# Nanobody variants against an Ottowia ferredoxin subunit

The target was the ferredoxin subunit of a non-heme iron oxygenase from Ottowia, or possibly one domain of it. The binding site comprised its N-terminal segment and first strand, a loop ending in acidic residues, and part of the C-terminal region. All structures and effects on binding described here were computed, not measured experimentally.

Target sequence: MNDWIAVATEGELFEGAAIAVTPIDDEIAIYKTEAGEVFATDNICTHDGHGRLCDGWLEGYEIECPLHQGRFDIRSGEATLAPCSDAIRSYAAKIEDGRVWLRLVD

Starting nanobody (VHH) sequence: QVQLQESGGGLVQPGGSLRLSCAASGRIFSILAMSWFRQAPGKEREFVAVAFSRDGITFYADSVQGRFTVSRDDAKNTVYLQMNSLKPEDTAVYYCAIILRGGSGRLKLYWGQGTQVTVSS

Residues were numbered sequentially along each chain, not by an antibody scheme. Initially, the binder's framework and CDR2 covered the target strand from Ile5 to Ala8, while CDR3 reached target Leu104 and Val105. Both CDR1 and CDR3 met the target loop running from Thr22 to Glu27. Each variant was made by editing the best binder so far, called the reference, and was compared with it.

1. Valine in place of Phe59, isoleucine in place of Leu107 and methionine in place of Leu109 were predicted to destabilize the complex greatly. In CDR2, Phe59 had covered target Ala6, Val7 and Ala8. In CDR3, Leu107 had met target Ile24 and Leu104, and Leu109 target Val105. The variant could not be placed reliably. All the replacements were hydrophobic, suggesting that side-chain shape mattered at one or more of these positions.

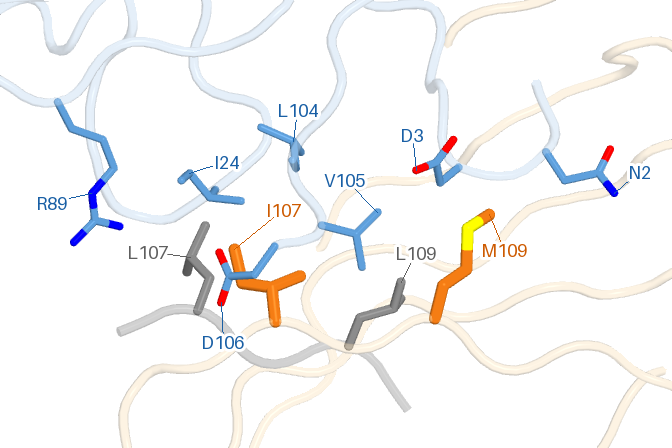
Isoleucine in place of Leu107 and methionine in place of Leu109 near target Ile24, Leu104 and Val105, with old side chains gray, new ones orange and target residues blue. Each close-up shows one of several predicted models, with close polar atoms joined by dashes; the discussion ignores those that don't recur across predictions.

2. With leucine in place of Phe59 and glycine in place of Arg101, the predicted effect was negative. Arg101 in CDR3 had formed a salt bridge with target Asp26, although it also lay near the like-charged target Arg89. Glycine removed both attraction and repulsion, and leucine offered the target strand no flat ring. The binding pose was uncertain, and the edits' contributions could not be separated.

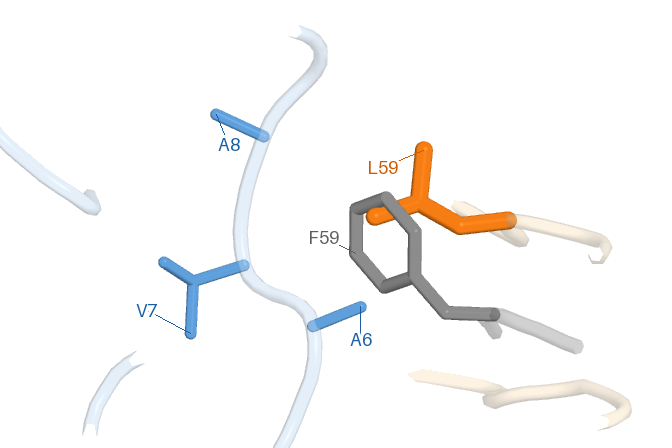
Leucine in place of Phe59, with target Ala6, Val7 and Ala8.

3. A variant with leucine in place of Phe59, threonine in place of Ile99 and glutamate in place of Leu109 was expected to be a much weaker binder. Ile99 in CDR3 had rested against target Leu104 and Val105, and Leu109 against the latter. No dependable pose emerged. Bringing a hydroxyl and a charge to this nonpolar patch may have added to any cost of losing Phe59.

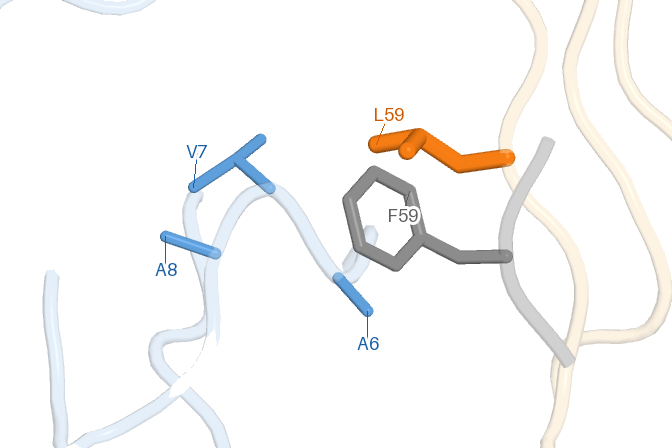
Leucine in place of Phe59 beside the target strand at Ala6, Val7 and Ala8.

4. Valine in place of Leu32, methionine in place of Arg54 and tyrosine in place of Phe59 were predicted to impair binding. Leu32 in CDR1 and Arg54 in CDR2 had contacted the target loop at Ile24 and Thr22, respectively. The edits shortened the first side chain and removed the second's positive charge. Despite the retained aromatic ring at position 59, the variant's placement was unreliable.

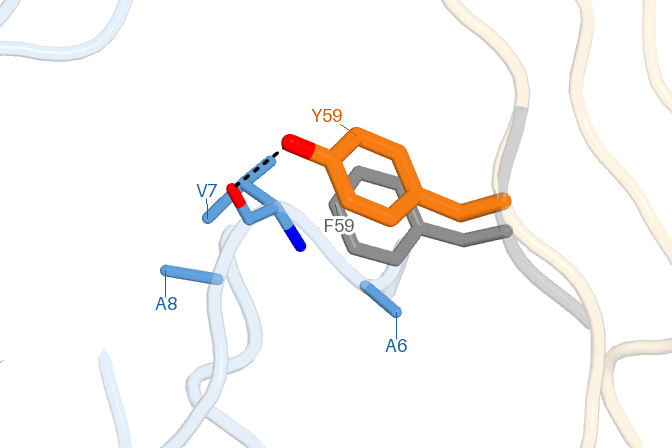
Tyrosine in place of Phe59, with target Ala6, Val7 and Ala8.

5. For leucine in place of Phe52 and aspartate in place of Leu107, the predicted effect was strongly negative. Phe52 in CDR2 had lain against target Ile5, Val7 and Pro23. The new contacts could not be established, but a carboxylate would plausibly fit poorly between target Ile24 and Leu104, where Leu107 had sat.

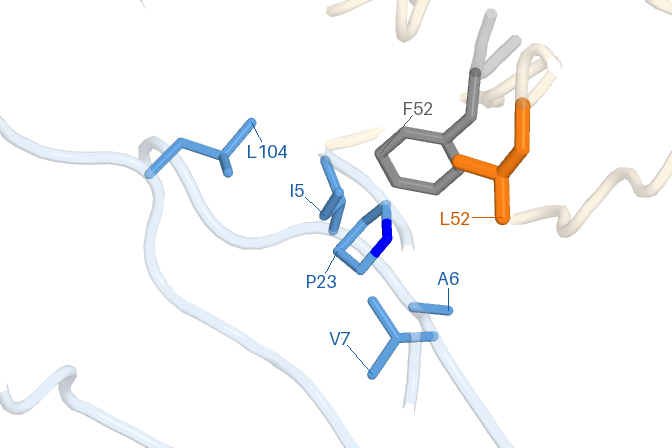
Leucine in place of Phe52, with target Ile5, Val7 and Pro23.

6. Tyrosine in place of Phe52 was predicted to stabilize the complex greatly. The ring kept its contacts with target Val7 and Pro23, exchanged Ile5 for Ile24, and gained a hydrogen bond to the backbone of target Ala6. Satisfying that backbone group while retaining nonpolar contact probably helped. Elsewhere, binder Arg101 switched its salt bridge from target Asp26 to Glu27, and binder Ile99 and Leu109 lost contact with target Val105. This variant became the reference.

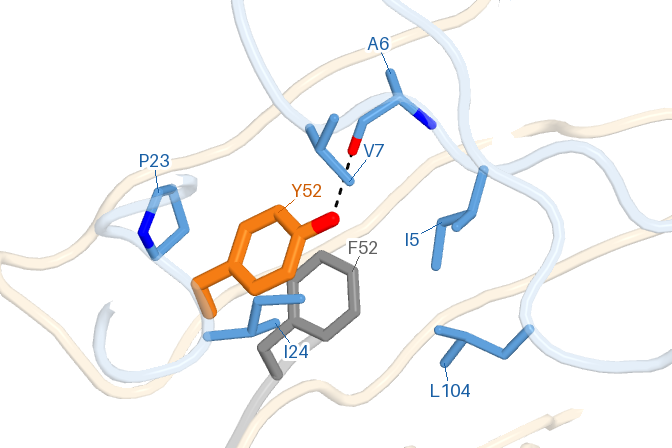
Tyrosine in place of Phe52, with target Ile5, Ala6, Val7, Pro23 and Ile24.

7. Aspartate in place of Tyr52 and phenylalanine in place of Leu109 were predicted to impair binding severely. No reliable complex was obtained. Aspartate would have put a charge where the tyrosine ring met target Val7, Pro23 and Ile24, a likely penalty. Leu109 had only grazed target Asp3, and the effect of enlarging it remained unknown.

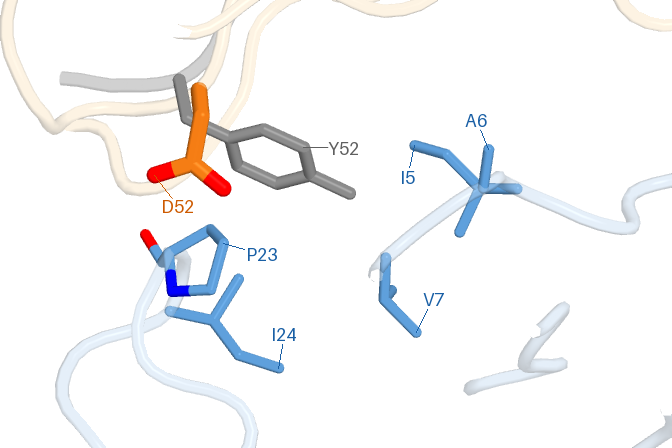
Aspartate in place of Tyr52, laid onto the reference pose, with target Ala6, Val7, Pro23 and Ile24.

8. With histidine in place of Tyr52 and valine in place of Leu107, a far weaker binder was expected. The pose was again uncertain. The smaller, more polar histidine may have reproduced neither tyrosine's nonpolar contacts nor its bond to target Ala6. Valine had less reach than Leu107, which in this reference contacted target Ile24 and Glu27.

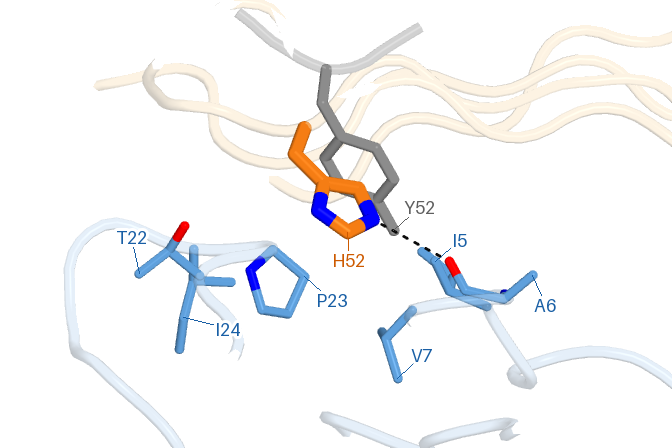
Histidine in place of Tyr52, with target Ala6, Val7, Pro23 and Ile24.

9. The combination of phenylalanine in place of Arg54, arginine in place of Phe59 and alanine in place of Lys108 was predicted to be strongly destabilizing. Arg54 had hydrogen-bonded to the backbone of target Thr22 and formed salt bridges with Asp25 and Asp26, roles a phenyl ring cannot fill. Arginine at position 59 introduced charge opposite a nonpolar stretch, whereas Lys108 in CDR3 had lacked a consistent partner. The variant's position on the target was unresolved.

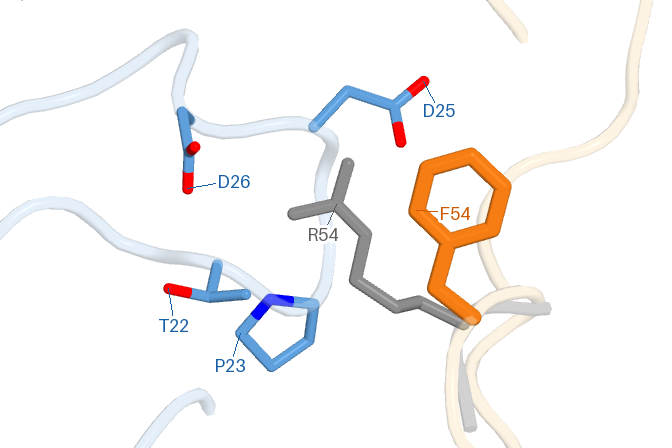
Phenylalanine in place of Arg54, laid onto the reference pose, with target Thr22, Asp25 and Asp26.

10. Glutamine in place of Ser104 and tryptophan in place of Lys108 had a large negative predicted effect. Neither original CDR3 residue had engaged the target consistently. Glutamine did not either, and tryptophan only brushed target Val105. Binder Tyr52 shifted from target Val7 to Ile5, and framework Phe37 lost target Trp4, but these modest changes did not explain the size of the loss.

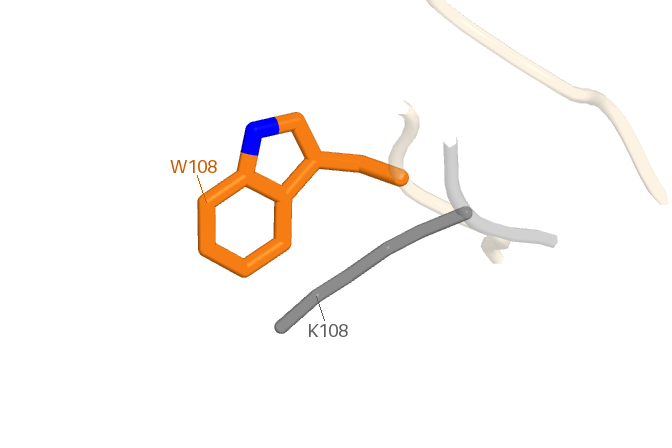
Tryptophan in place of Lys108, with the old binder laid onto the new pose and no target residue near enough to be drawn.

11. Threonine in place of Ser35 and serine in place of Leu109 were predicted to destabilize the complex substantially. Position 35 in CDR1 remained in marginal contact with target Ile5, while Ser109 lay against target Val105. Binder Tyr52 and Phe37 shifted as in variant 10, and framework Arg45 lost a backbone hydrogen bond with target Asn2. The edits may have acted indirectly, by altering how the binder was seated.

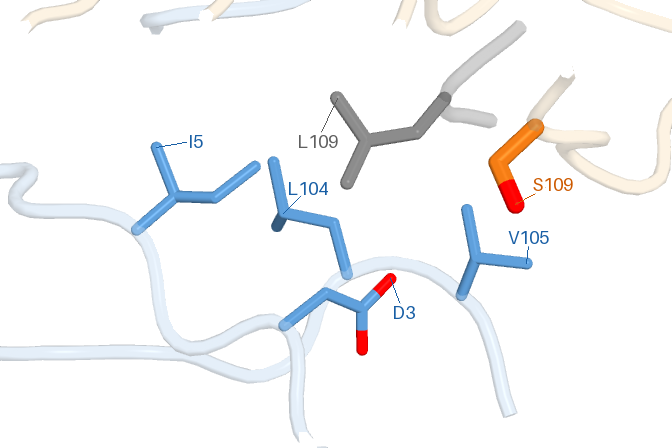
Serine in place of Leu109, with target Asp3, Ile5, Leu104 and Val105.

12. Arginine in place of Ile57 and phenylalanine in place of Ile99 were predicted to improve binding. In CDR2, Ile57 had contacted target Pro23, whereas arginine formed a salt bridge with target Glu12. Ile99 had met only target Leu104, but the larger ring also reached Ile5 and Val105. Both the charge pairing and the fuller hydrophobic coverage plausibly contributed, though neither was tested alone. Both edits entered the reference.

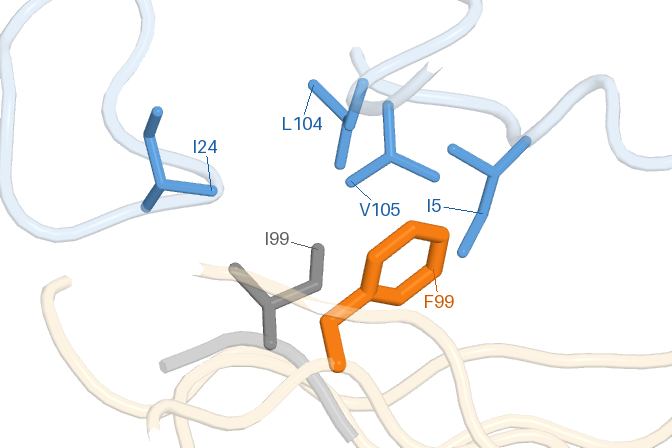
Phenylalanine in place of Ile99, with target Ile5, Ile24, Leu104 and Val105.

13. A variant carrying glutamate in place of Ser35 and tyrosine in place of Phe59 was expected to bind far more weakly. It had no well-defined pose. Glutamate may have crowded a charge against target Ile5, which Ser35 had just skirted. The added hydroxyl at position 59, opposite target Ala6 to Ala8, could also have contributed.

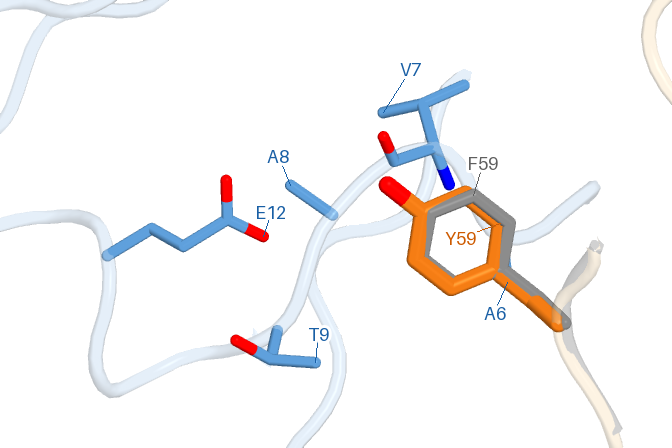
Tyrosine in place of Phe59, laid onto the reference pose, with target Ala6, Val7, Ala8 and Glu12.

14. Glycine in place of Tyr52, glycine in place of Asp55 and tyrosine in place of Phe99 left predicted binding essentially unchanged. The glycines gave up the ring's contacts and the hydrogen bonds to target Ala6 and Thr22, respectively. Tyr99 retained the hydrophobic contacts and added a hydrogen bond to the backbone of target Asp3. The backbones of binder Ala33 and Ser53 also bonded to that of target Pro23. These gains apparently offset the losses, so a ring at position 52 was not indispensable. The reference was retained.

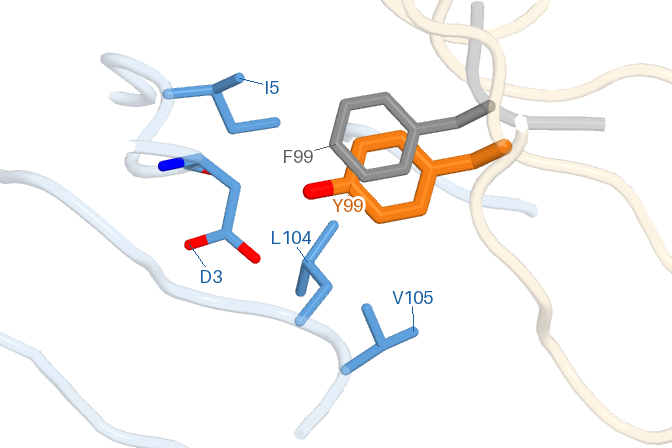
Tyrosine in place of Phe99, with target Asp3, Ile5, Leu104 and Val105.

15. Histidine in place of Arg57, methionine in place of Phe59 and methionine in place of Phe99 were predicted to impair binding greatly. The complex could not be modelled with confidence. Histidine, shorter and mostly neutral, was unlikely to sustain the salt bridge with target Glu12. The flexible methionines may also have covered the target's nonpolar surfaces less well than the rings had.

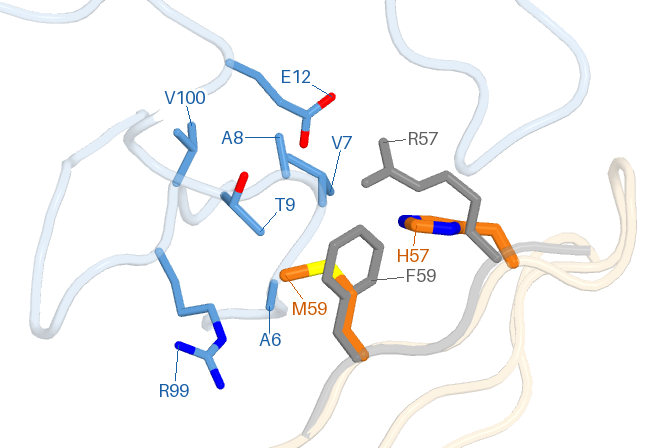
Histidine in place of Arg57 and methionine in place of Phe59, laid onto the reference pose, with target Ala6, Val7, Ala8 and Glu12.

16. With asparagine in place of Arg54, glutamate in place of Phe59 and isoleucine in place of Phe99, the predicted effect was markedly negative. Arg54 had contacted target Asp25 and bonded to its backbone, which the shorter asparagine might not reach. Glutamate brought charge to the nonpolar side chains of the target strand, and isoleucine reversed an edit from variant 12. No trustworthy pose was available to distinguish these explanations.

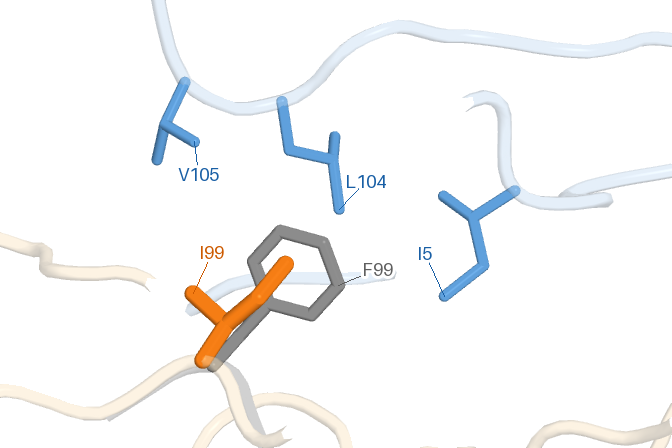
Isoleucine in place of Phe99, laid onto the reference pose, with target Ile5, Leu104 and Val105.

17. Phenylalanine in place of Tyr52, glycine in place of Asp55 and serine in place of Lys108 were expected to give a stronger binder. Phe52 lacked the bond to target Ala6 and lay against Val7, Thr22 and Pro23. Gly55 lost the hydrogen bond to target Thr22, and Ser108, like the lysine, only grazed target Val105. The backbone bonds from binder Ala33 and Ser53 to target Pro23 reappeared. Because variant 14 shared both Gly55 and a hydroxyl-free position 52, either might have allowed this closer approach. All three edits were carried into the reference.

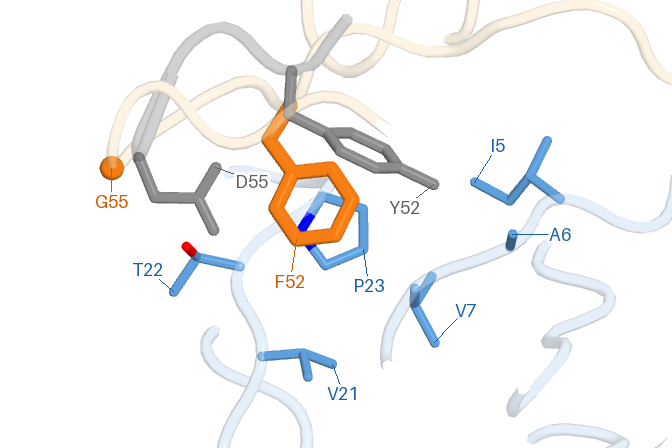
Phenylalanine in place of Tyr52 and glycine in place of Asp55, with target Val7, Thr22 and Pro23.

18. Leucine in place of Phe52 was predicted to destabilize the complex. Leucine still met target Val7 and Pro23, but not Thr22. Binder Ser53 lost its backbone bond to target Pro23 and its contact with Ile24, and binder Ala33 no longer lay snugly against that proline. In this setting, the flat ring apparently suited the pairing of the loops better than a branched side chain did.

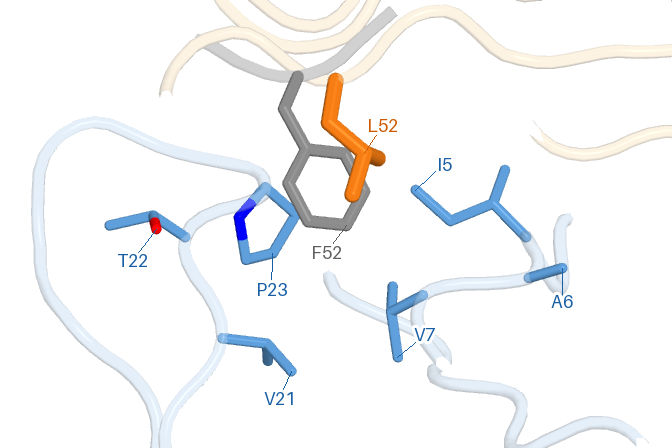
Leucine in place of Phe52, with target Val7, Thr22 and Pro23.

19. Alanine in place of Leu32, arginine in place of Phe52 and arginine in place of Ser53 were predicted to make a much weaker binder. Ala32 kept contact with target Ile24 but lost Asp25. Arg52 hydrogen-bonded to target Thr22 but left Val7, and Arg53 formed a salt bridge with target Asp25. Meanwhile, the backbone-to-backbone bonds of binder positions 33 and 53 with target Pro23, and of Arg54 with target Thr22, disappeared. The new polar contacts seemingly could not compensate.

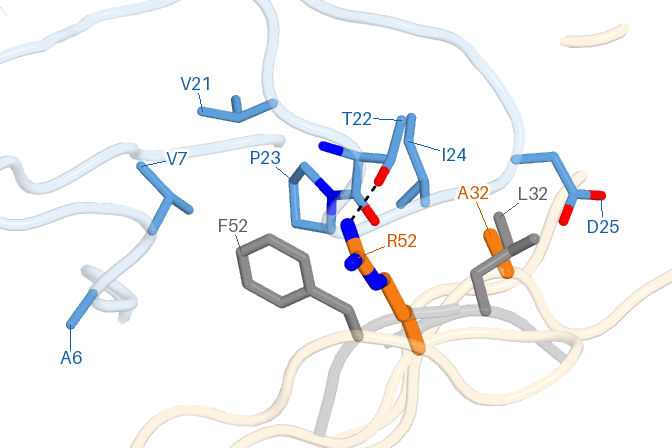
Alanine in place of Leu32 and arginine in place of Phe52, with target Val7, Thr22, Pro23, Ile24 and Asp25.

Variant 17 was the best design overall. It had a confidently modelled interface and was expected to bind much more strongly than the starting nanobody, from which it differed by Gly55, Arg57, Phe99 and Ser108.

Final sequence: QVQLQESGGGLVQPGGSLRLSCAASGRIFSILAMSWFRQAPGKEREFVAVAFSRGGRTFYADSVQGRFTVSRDDAKNTVYLQMNSLKPEDTAVYYCAIFLRGGSGRLSLYWGQGTQVTVSS

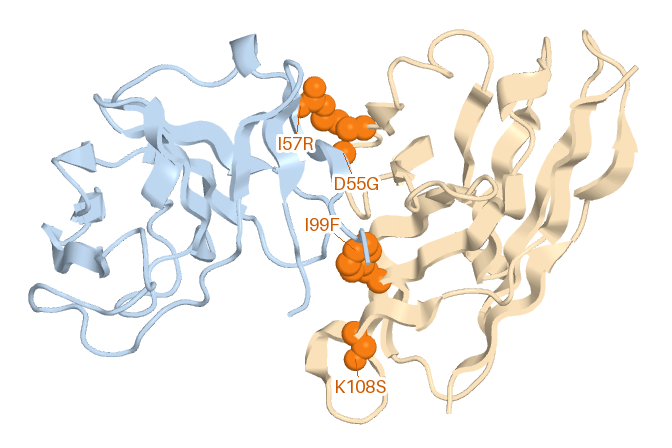
The final complex, with the target pale blue, the binder pale orange and side chains differing from the start shown as orange spheres.

The predictions favored broad nonpolar coverage of this target. Binder Phe37, Phe47 and Val50 surrounded target Ile5, while Phe59 covered target Ala6 to Ala8. Every variant that replaced Phe59 fared worse, although all carried other edits. An aromatic ring at binder position 99 appeared to suit target Ile5, Leu104 and Val105, supported by leucines at binder positions 107 and 109.

At the target loop, the predictions favored backbone pairing through binder positions 33, 53 and 54, with Leu32 against target Ile24. The preference at position 52 depended on context: tyrosine was superior in the starting design, whereas phenylalanine served alongside Gly55 and Ser108. Complementary charges flanked these contacts, with binder Arg57 facing target Glu12, binder Arg101 facing target Asp25 and Asp26, and binder Asp62 facing target Arg99.

The predictions disfavored leucine at binder position 52 and, less certainly because the edits came in groups, charged residues against the nonpolar patches, replacement of Arg54, and gaining a salt bridge at the expense of backbone pairing.